# Nanobody variants against a Streptomyces DUF4145 domain-containing protein

Target sequence (possibly one domain of the protein): MPLPWNAAADQRLPFPVPDSRAHHFVTQYADMHELVKDLVVPAGVPEAAATVLSTTRELLRQSYYCYEFSTVAVMHSLIAVEIVLRDRIPDAGKKPLHQLIKQGADAGVLTERQAEYLDYGRKIRNGMAHGKTTHAAMPPAMAVPMVTTSFAIVSELCAAPA

Starting nanobody (VHH) sequence: EVQLVESGGGLVQPGGSLRLSCAASGFSEDSLGMSWVRQAPGKGLEWVATILRKGGARDYVDSVKGRFTISRDNAKKSLYLQMNSLRAEDTAVYYCARLEGFIVIFAYRGQGTLVTVSS

The two are predicted to dock like this:
Amino acid sequence: MPLPWNAAADQRLPFPVPDSRAHHFVTQYADMHELVKDLVVPAGVPEAAATVLSTTRELLRQSYYCYEFSTVAVMHSLIAVEIVLRDRIPDAGKKPLHQLIKQGADAGVLTERQAEYLDYGRKIRNGMAHGKTTHAAMPPAMAVPMVTTSFAIVSELCAAPA
Amino acid sequence: EVQLVESGGGLVQPGGSLRLSCAASGFSEDSLGMSWVRQAPGKGLEWVATILRKGGARDYVDSVKGRFTISRDNAKKSLYLQMNSLRAEDTAVYYCARLEGFIVIFAYRGQGTLVTVSS
């Protein structure tokens, strides 16, 4: 039997339609698939990080329907990086992310470029937590390369010897 | 190595237009795309526009949508920003930036070009 609330979806919670801002970025939904299809969860990733990466990819793909999902995808991808980075840093459980990034760079666990990316992402996350980040800070055009960078960092951290 | 040289800035009245150019030696297949960022006097860097290598997808900060157009010419290894209907708040040093795999917004940028919008 169909669910009764489907008939009410035309009111305050309509069925999804393309976000009016999506046309700035892509022509059709299938284009989002092409942008994210190469974001593959790396082998050897802890289950918690793998789930975060899969959700990140879906958020980015669905930003066609909700533009703000691109910003959420960026923030979520940083969680995956932090999970695997903490596994690589001695005494990580007591350190704030800023310290983990610095220690990872100093120890050669992170390249200088990777550390710069993570520090930038940390600052964006902090701005959002304080209500200071606008919707324009992480639109899909910026979210794709940032999420791609997060996937690559996780892949490199999980492939490197302990 | 990546070398980025911005040009085309200058003084313009409100409502005017300018076209910024960026000559880039580092248009590689590993690049995710190119961006324009700007820095107003005494303020931090602000993202303005990005054009991705895949599919030519592009987007802009809300304050410039409909007024600015980002484009690239791969044969000339050049990035452009067409700025129309300029406003005083667009006054800034404009930088082009290359998006490379692990480093996104600020890793590779040039010296900048000053745009001043004043009566």

The modelled site was largely helical. Nanobody CDR2 lay against a mostly hydrophobic surface formed by target Phe25, Pro139, Ala141, Met142, Val144 and Pro145, and made polar contacts with target Asp38 and Tyr67. Framework Trp47 and CDR1 Leu32 shared that surface. CDR3 reached target Arg113, Tyr117 and Tyr120 and the helical stretch from Met142 to Glu156.

All structures, and all gains, losses and ties in binding, were computed rather than measured. Each mutant was built on and compared with the best design so far, termed the baseline. Replacements were always in the nanobody, and numbering ran sequentially along each chain, without an antibody scheme.

## The distal parts of CDR2 and CDR3

Replacing Arg58 and Asp59 with Tyr in CDR2 and Tyr108 with Ser in CDR3 left the predicted hold on the target looser than that of the baseline. Asp59 had hydrogen-bonded to target Tyr67 and rested against Pro139, whereas Arg58 and Tyr108 had only grazed the target. The mutant could not be placed reliably. Loss of the hydrogen bond was a plausible cause, but the replacements were not separated.

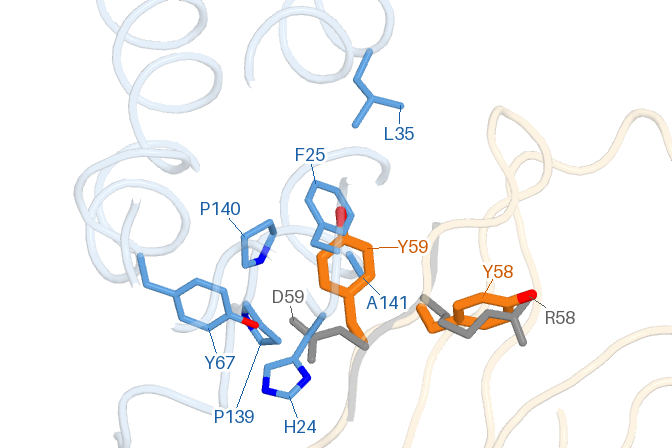
Asp59 to Tyr and Arg58 to Tyr, laid onto the earlier pose, with old side chains in gray, new ones in orange and target residues, including Phe25, Tyr67 and Pro139, in blue. In every panel, a dashed line is a polar contact in that particular model; a bond that most other predictions lack is treated as absent in the text.

Against the baseline, Tyr108 to Trp likely tied on predicted binding. Either aromatic ring made only glancing contact with target Arg113, suggesting that this CDR3 position was too peripheral for a larger ring to matter. Tyr108 was retained.

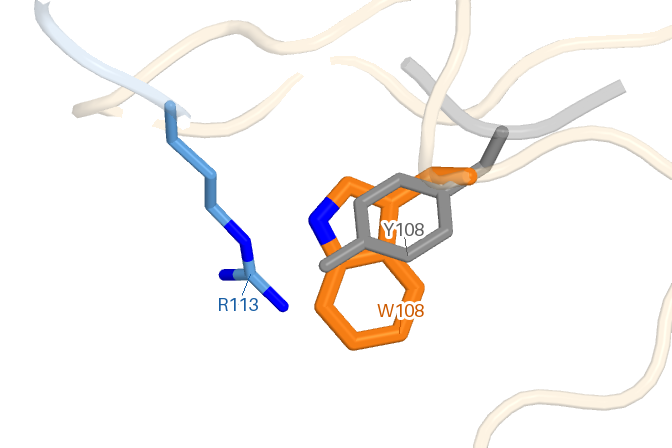
Tyr108 to Trp beside target Arg113.

Val104 to Asn, Ile105 to Ser and Tyr108 to Gln, when placed in the baseline, left computed binding about where it was. The polar CDR3 residues gave up the contacts of Val104 with target Tyr117 and of Ile105 with target Met142, while position 108 stayed marginal. The pose moved, however: nanobody Arg58 formed a backbone-to-backbone hydrogen bond with target Phe25, and nanobody Phe102 and Ile103 met target Tyr120. These gains may have offset the losses. The mutant was not carried forward.

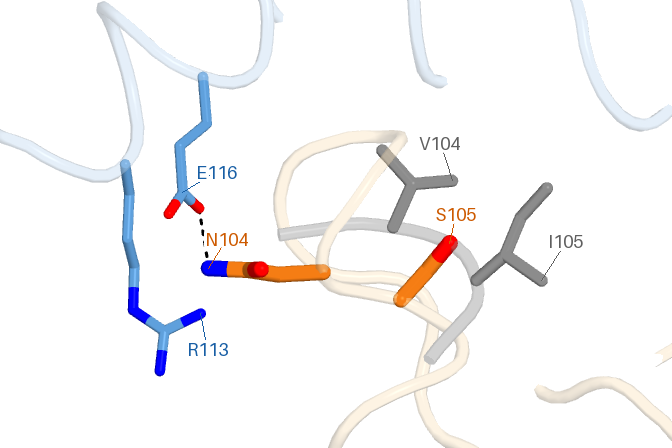
Val104 to Asn and Ile105 to Ser near target Arg113 and Glu116, with the old nanobody laid onto the new pose.

## Central CDR2 and central CDR3

For the Leu52 to Val mutant, the predicted strength of binding shrank. In CDR2, Leu52 had nestled among target Phe25, Ala141, Val144 and Pro145, and no dependable pose was obtained with Val. The shorter, β-branched side chain probably could not span this hydrophobic patch. The starting design remained the baseline.

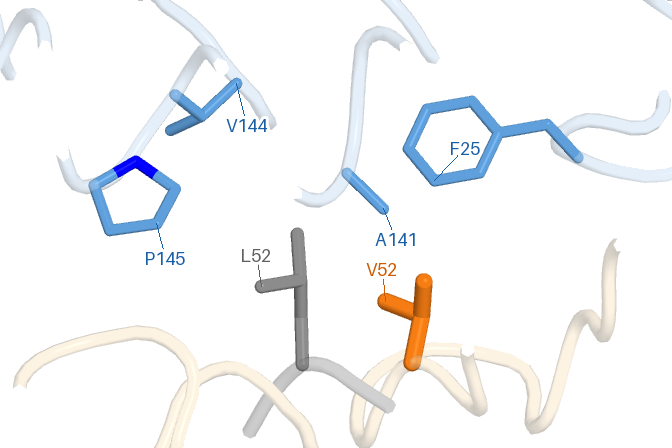
Leu52 to Val among target Phe25, Ala141, Val144 and Pro145.

Gly55 to Leu in CDR2, with Ile105 to Pro in CDR3, made the modelled hold on the target far tighter. Gly55 had lacked any persistent contact, whereas Leu55 lay against target Asp31, Glu34 and Leu35. A leucine can cover both another leucine and the methylene groups of acidic side chains. Position 105 exchanged target Met142 for Tyr117, and proline may also have stiffened the loop. The gain could not be assigned to either replacement alone, and both entered the baseline.

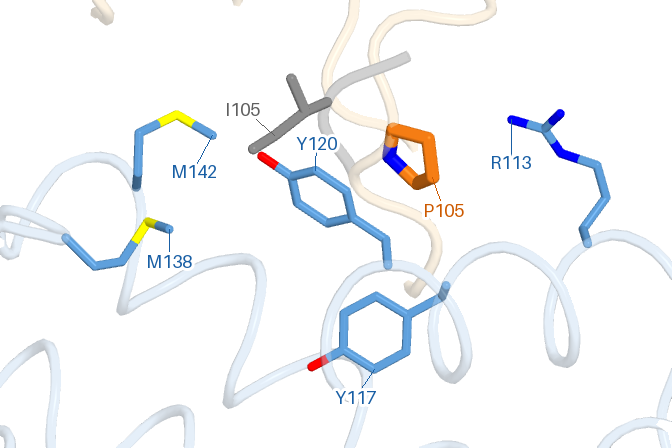
Ile105 to Pro with target Tyr117, Tyr120 and Met142.

The combination of Ser31 to Tyr, Leu55 to Gly and Arg58 to Thr was predicted to lose to the new baseline by a wide margin. Gly55 lacked the side chain that had covered target Asp31, Glu34 and Leu35, and the mutant's position on the target was uncertain. Ser31 in CDR1 had made no lasting contact, and Arg58 had only brushed target His24 and Phe25. Removal of Leu55 was therefore the simplest explanation, though not an isolated one, and the baseline stood.

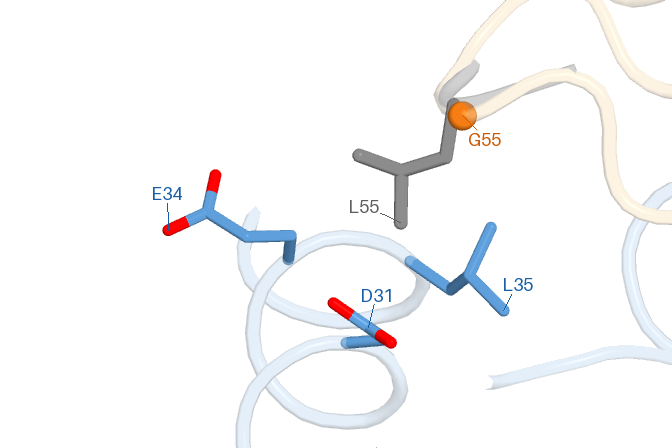
Leu55 to Gly opposite target Asp31, Glu34 and Leu35.

Ala57 to Phe and Val104 to Gly, introduced together, shifted predicted binding very unfavorably. In CDR2, Ala57 had touched target Phe25, and the new ring extended to Val26 and Asp31, but nanobody Lys54 lost contact with target Leu35. In CDR3, Gly104 gave up target Tyr117 and merely skimmed Thr149. Crowding in one loop or lost packing and added flexibility in the other could have been responsible. Neither replacement was kept.

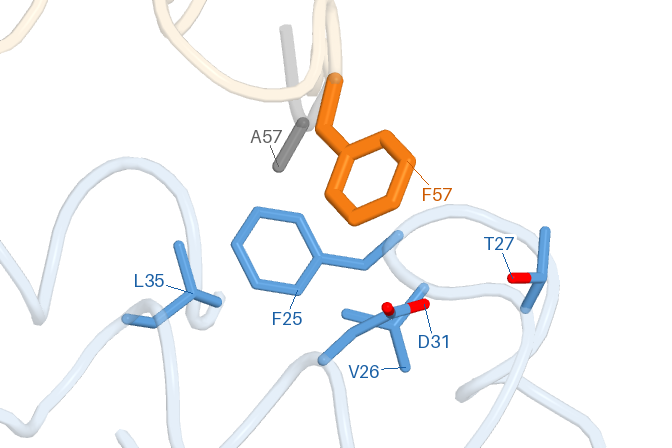
Ala57 to Phe near target Phe25, Val26, Thr27, Asp31 and Leu35.

With Ala57 to Phe alone, the computed strength of binding also fell sharply. Phe57 touched target Phe25, Val26, Asp31 and Leu35, and nanobody Val104 gained target Glu116, but nanobody Leu55 lost target Leu35. The ring thus sufficed for a large penalty despite its broader contacts, perhaps because it competed with neighboring CDR2 residues for the same surface. Ala57 was retained.

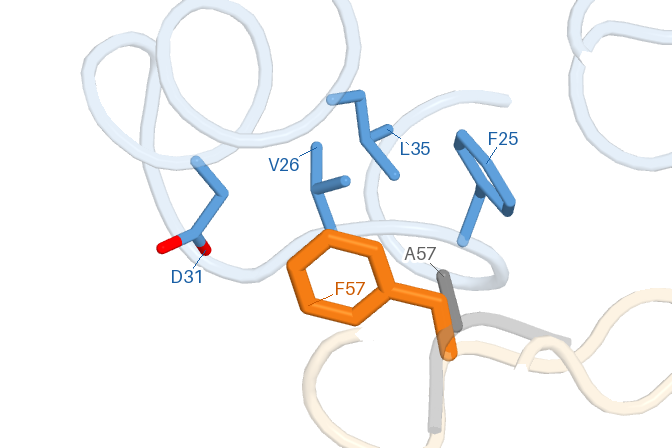
Ala57 to Phe with target Phe25, Val26, Asp31 and Leu35.

## The surfaces around target Arg113 and Leu35

Ile103 to Asp left the predicted hold on the target much as it was. In CDR3, Ile103 had leaned on target Arg113 and made a backbone hydrogen bond to target Thr149. Asp103 stayed against Arg113 and added a salt bridge, while the bond to Thr149 passed to nanobody Gly101, and Val104 reached target Glu116. The cost of desolvating the charges may have cancelled the benefit of pairing them. The baseline was unchanged.

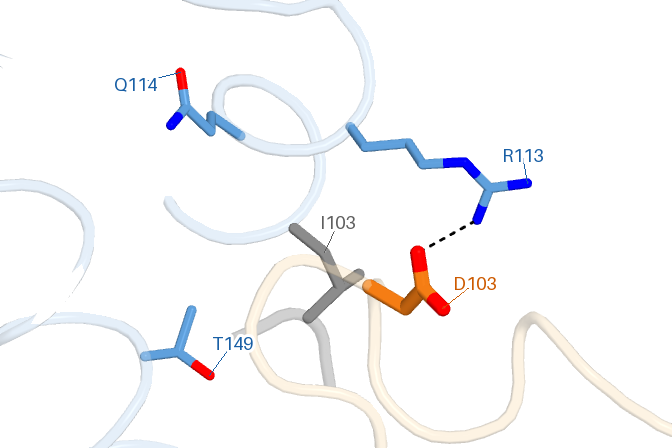
Ile103 to Asp beside target Arg113, Gln114 and Thr149.

Against the baseline, the mutant carrying Lys54 to His, Gly101 to Leu and Ile103 to Asn likely won on predicted binding. His54 in CDR2 kept contact with target Leu35 but lacked the salt bridge to Asp38. Where Gly101 had scarcely reached the target helix, Leu101 covered Thr148, Thr149 and Ala152. Its backbone hydrogen-bonded to target Arg113, as did Asn103. Elsewhere, nanobody Ala57, Lys65 and Leu99 gained target Leu35, His24 and Met142, respectively. Filling the space at position 101 was a plausible benefit, although individual contributions were unresolved. All three replacements joined the baseline.

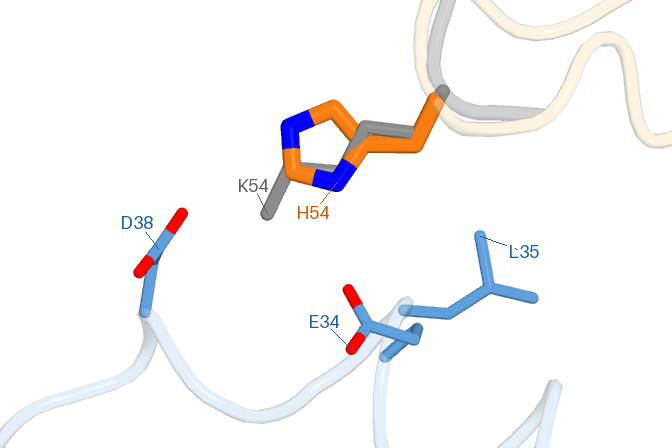
Lys54 to His near target Glu34, Leu35 and Asp38.

Leu52 to Met, when placed in this baseline, shifted modelled binding unfavorably. Met52 retained target Phe25, Ala141 and Val144 but traded Pro145 for Leu35, while nanobody Phe102 gained target Thr149. Since both the shorter Val and the longer, more flexible Met fared worse, this patch appeared to select for the shape of leucine beyond simple hydrophobicity. Leu52 was kept.

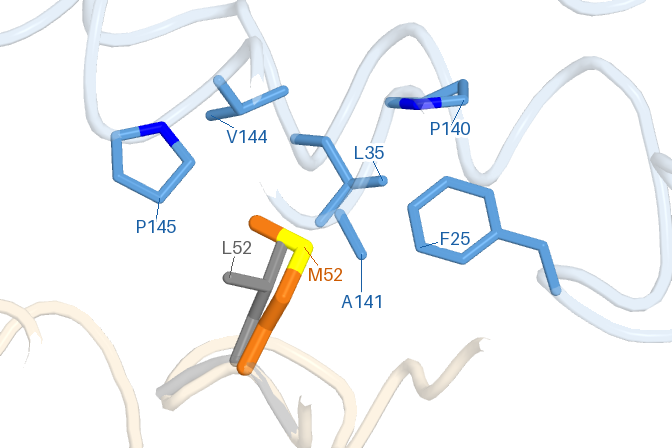
Leu52 to Met among target Phe25, Leu35, Ala141, Val144 and Pro145.

For the mutant combining Ala57 to Phe, Arg58 to Thr and Asn103 to Thr, the expected strength of binding declined. Each threonine behaved like its predecessor, with Thr58 brushing target His24 and Phe25 and Thr103 hydrogen-bonding to target Arg113. Phe57 again spread onto target Val26 and Asp31, and nanobody Leu55 lost target Asp31 and Leu35. This was consistent with the competition within CDR2 inferred earlier, and the mutant was set aside.

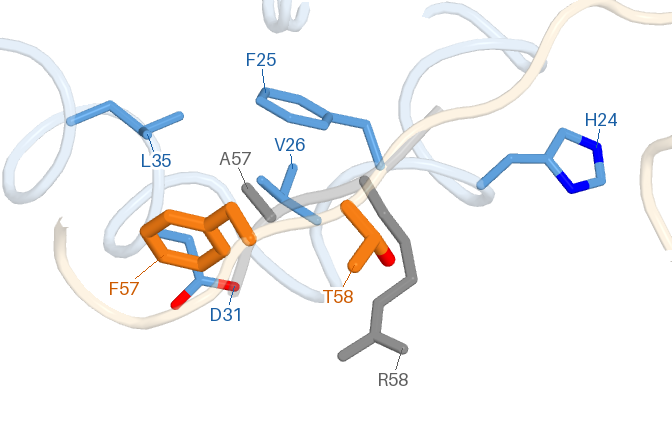
Ala57 to Phe and Arg58 to Thr with target His24, Phe25, Val26, Asp31 and Leu35.

Ala57 to Leu, Leu101 to Met and Val104 to Trp together left the predicted hold far looser. Val104 had by then rested on target Glu116 and Tyr120, to which Trp added Tyr117, Met142 and Met146. However, Leu57 exchanged target Leu35 for Val26, and Met101 only grazed the helix that Leu101 had covered. Positions 101 and 103 lost their hydrogen bonds to target Arg113, and nanobody Thr50 and Leu99 lost target Met142. Added bulk may have unseated the surrounding interface, but no single replacement could be blamed. None was retained.

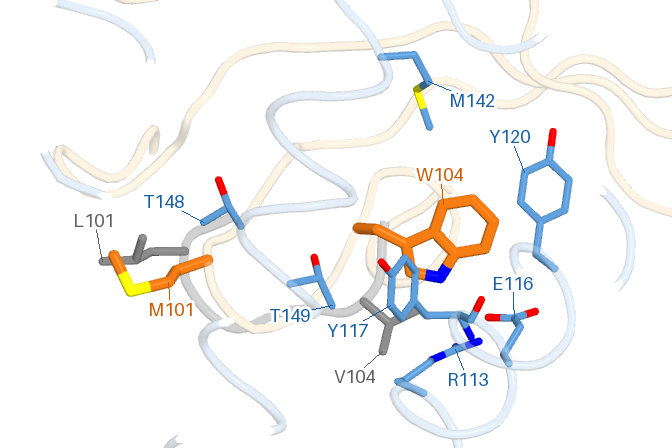
Val104 to Trp and Leu101 to Met near target Glu116, Tyr117, Tyr120, Thr148 and Thr149, with the old nanobody laid onto the new pose.

## CDR3 between target Arg113 and Thr149

Asn103 to Ile, which restored the starting residue, likely beat the baseline on computed binding. The hydrogen bond to target Arg113 gave way to packing against the same residue. Isoleucine may have suited the aliphatic portion of the arginine while avoiding the desolvation of an amide. This suggested that the earlier triple mutant had improved despite Asn103. Ile103 was carried forward.

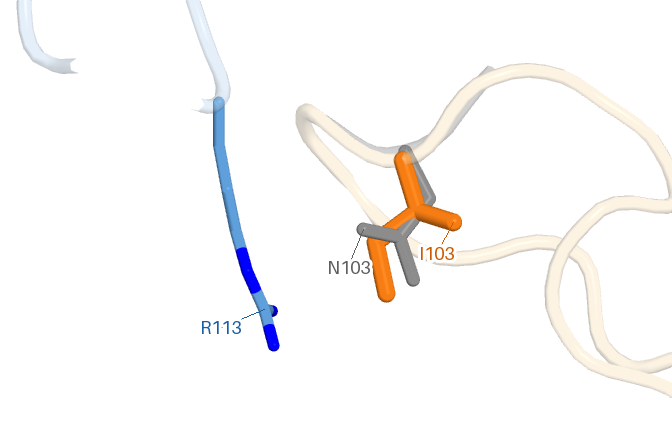
Asn103 to Ile beside target Arg113.

Leu101 to Gln, placed in the updated baseline, shifted predicted binding unfavorably. Leu101 had spanned target Thr148, Thr149 and Ala152, whereas Gln101 kept only Thr149. The methyl groups of these residues probably offered a better surface for a branched hydrocarbon than for a polar amide. Leu101 was retained.

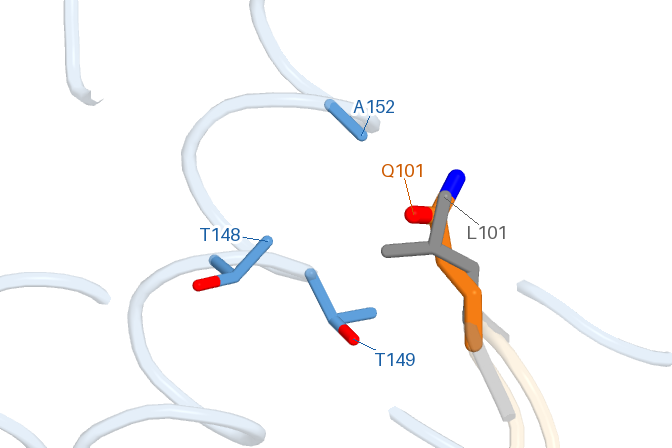
Leu101 to Gln opposite target Thr148, Thr149 and Ala152.

## The whole interface

The highest-ranked sequence was: EVQLVESGGGLVQPGGSLRLSCAASGFSEDSLGMSWVRQAPGKGLEWVATILRHLGARDYVDSVKGRFTISRDNAKKSLYLQMNSLRAEDTAVYYCARLELFIVPFAYRGQGTLVTVSS

It differed from the start by Lys54 to His, Gly55 to Leu, Gly101 to Leu and Ile105 to Pro. Its predicted binding was far better, and its interface was modelled with confidence.

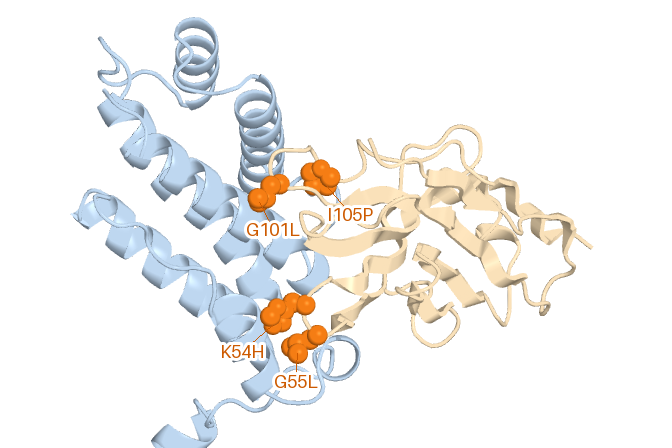
The final complex, with the target in pale blue, the nanobody in pale orange and side chains that differ from the start as orange spheres.

In CDR2, the predictions favored closely fitted aliphatic side chains: Leu52 in the patch of target Phe25, Ala141, Val144 and Pro145, and a small Ala57 that appeared to leave room for Leu55 on target Asp31, Glu34 and Leu35. Asp59 supplied a hydrogen bond to target Tyr67. In CDR3, they favored Leu101 on target Thr148, Thr149 and Ala152, and Ile103 against target Arg113, although Asp had tied there in an earlier background. Compact Val104 and Pro105 lay against target Tyr120. Support for His54, Leu55, Asp59, Val104 and Pro105 came only from combined replacements. Nanobody Phe102, spread across the target helix from Thr149 to Glu156, and Trp47, Thr50, Leu99 and Phe106, gathered around target Met142, also carried the interface but were never varied.

The predictions argued against Val or Met at position 52, a bulky residue at 57 and polar Gln at 101. Overall, they favored moderate hydrophobic side chains that filled available space without displacing their neighbors, and gave no assured reward for a larger ring or an added salt bridge.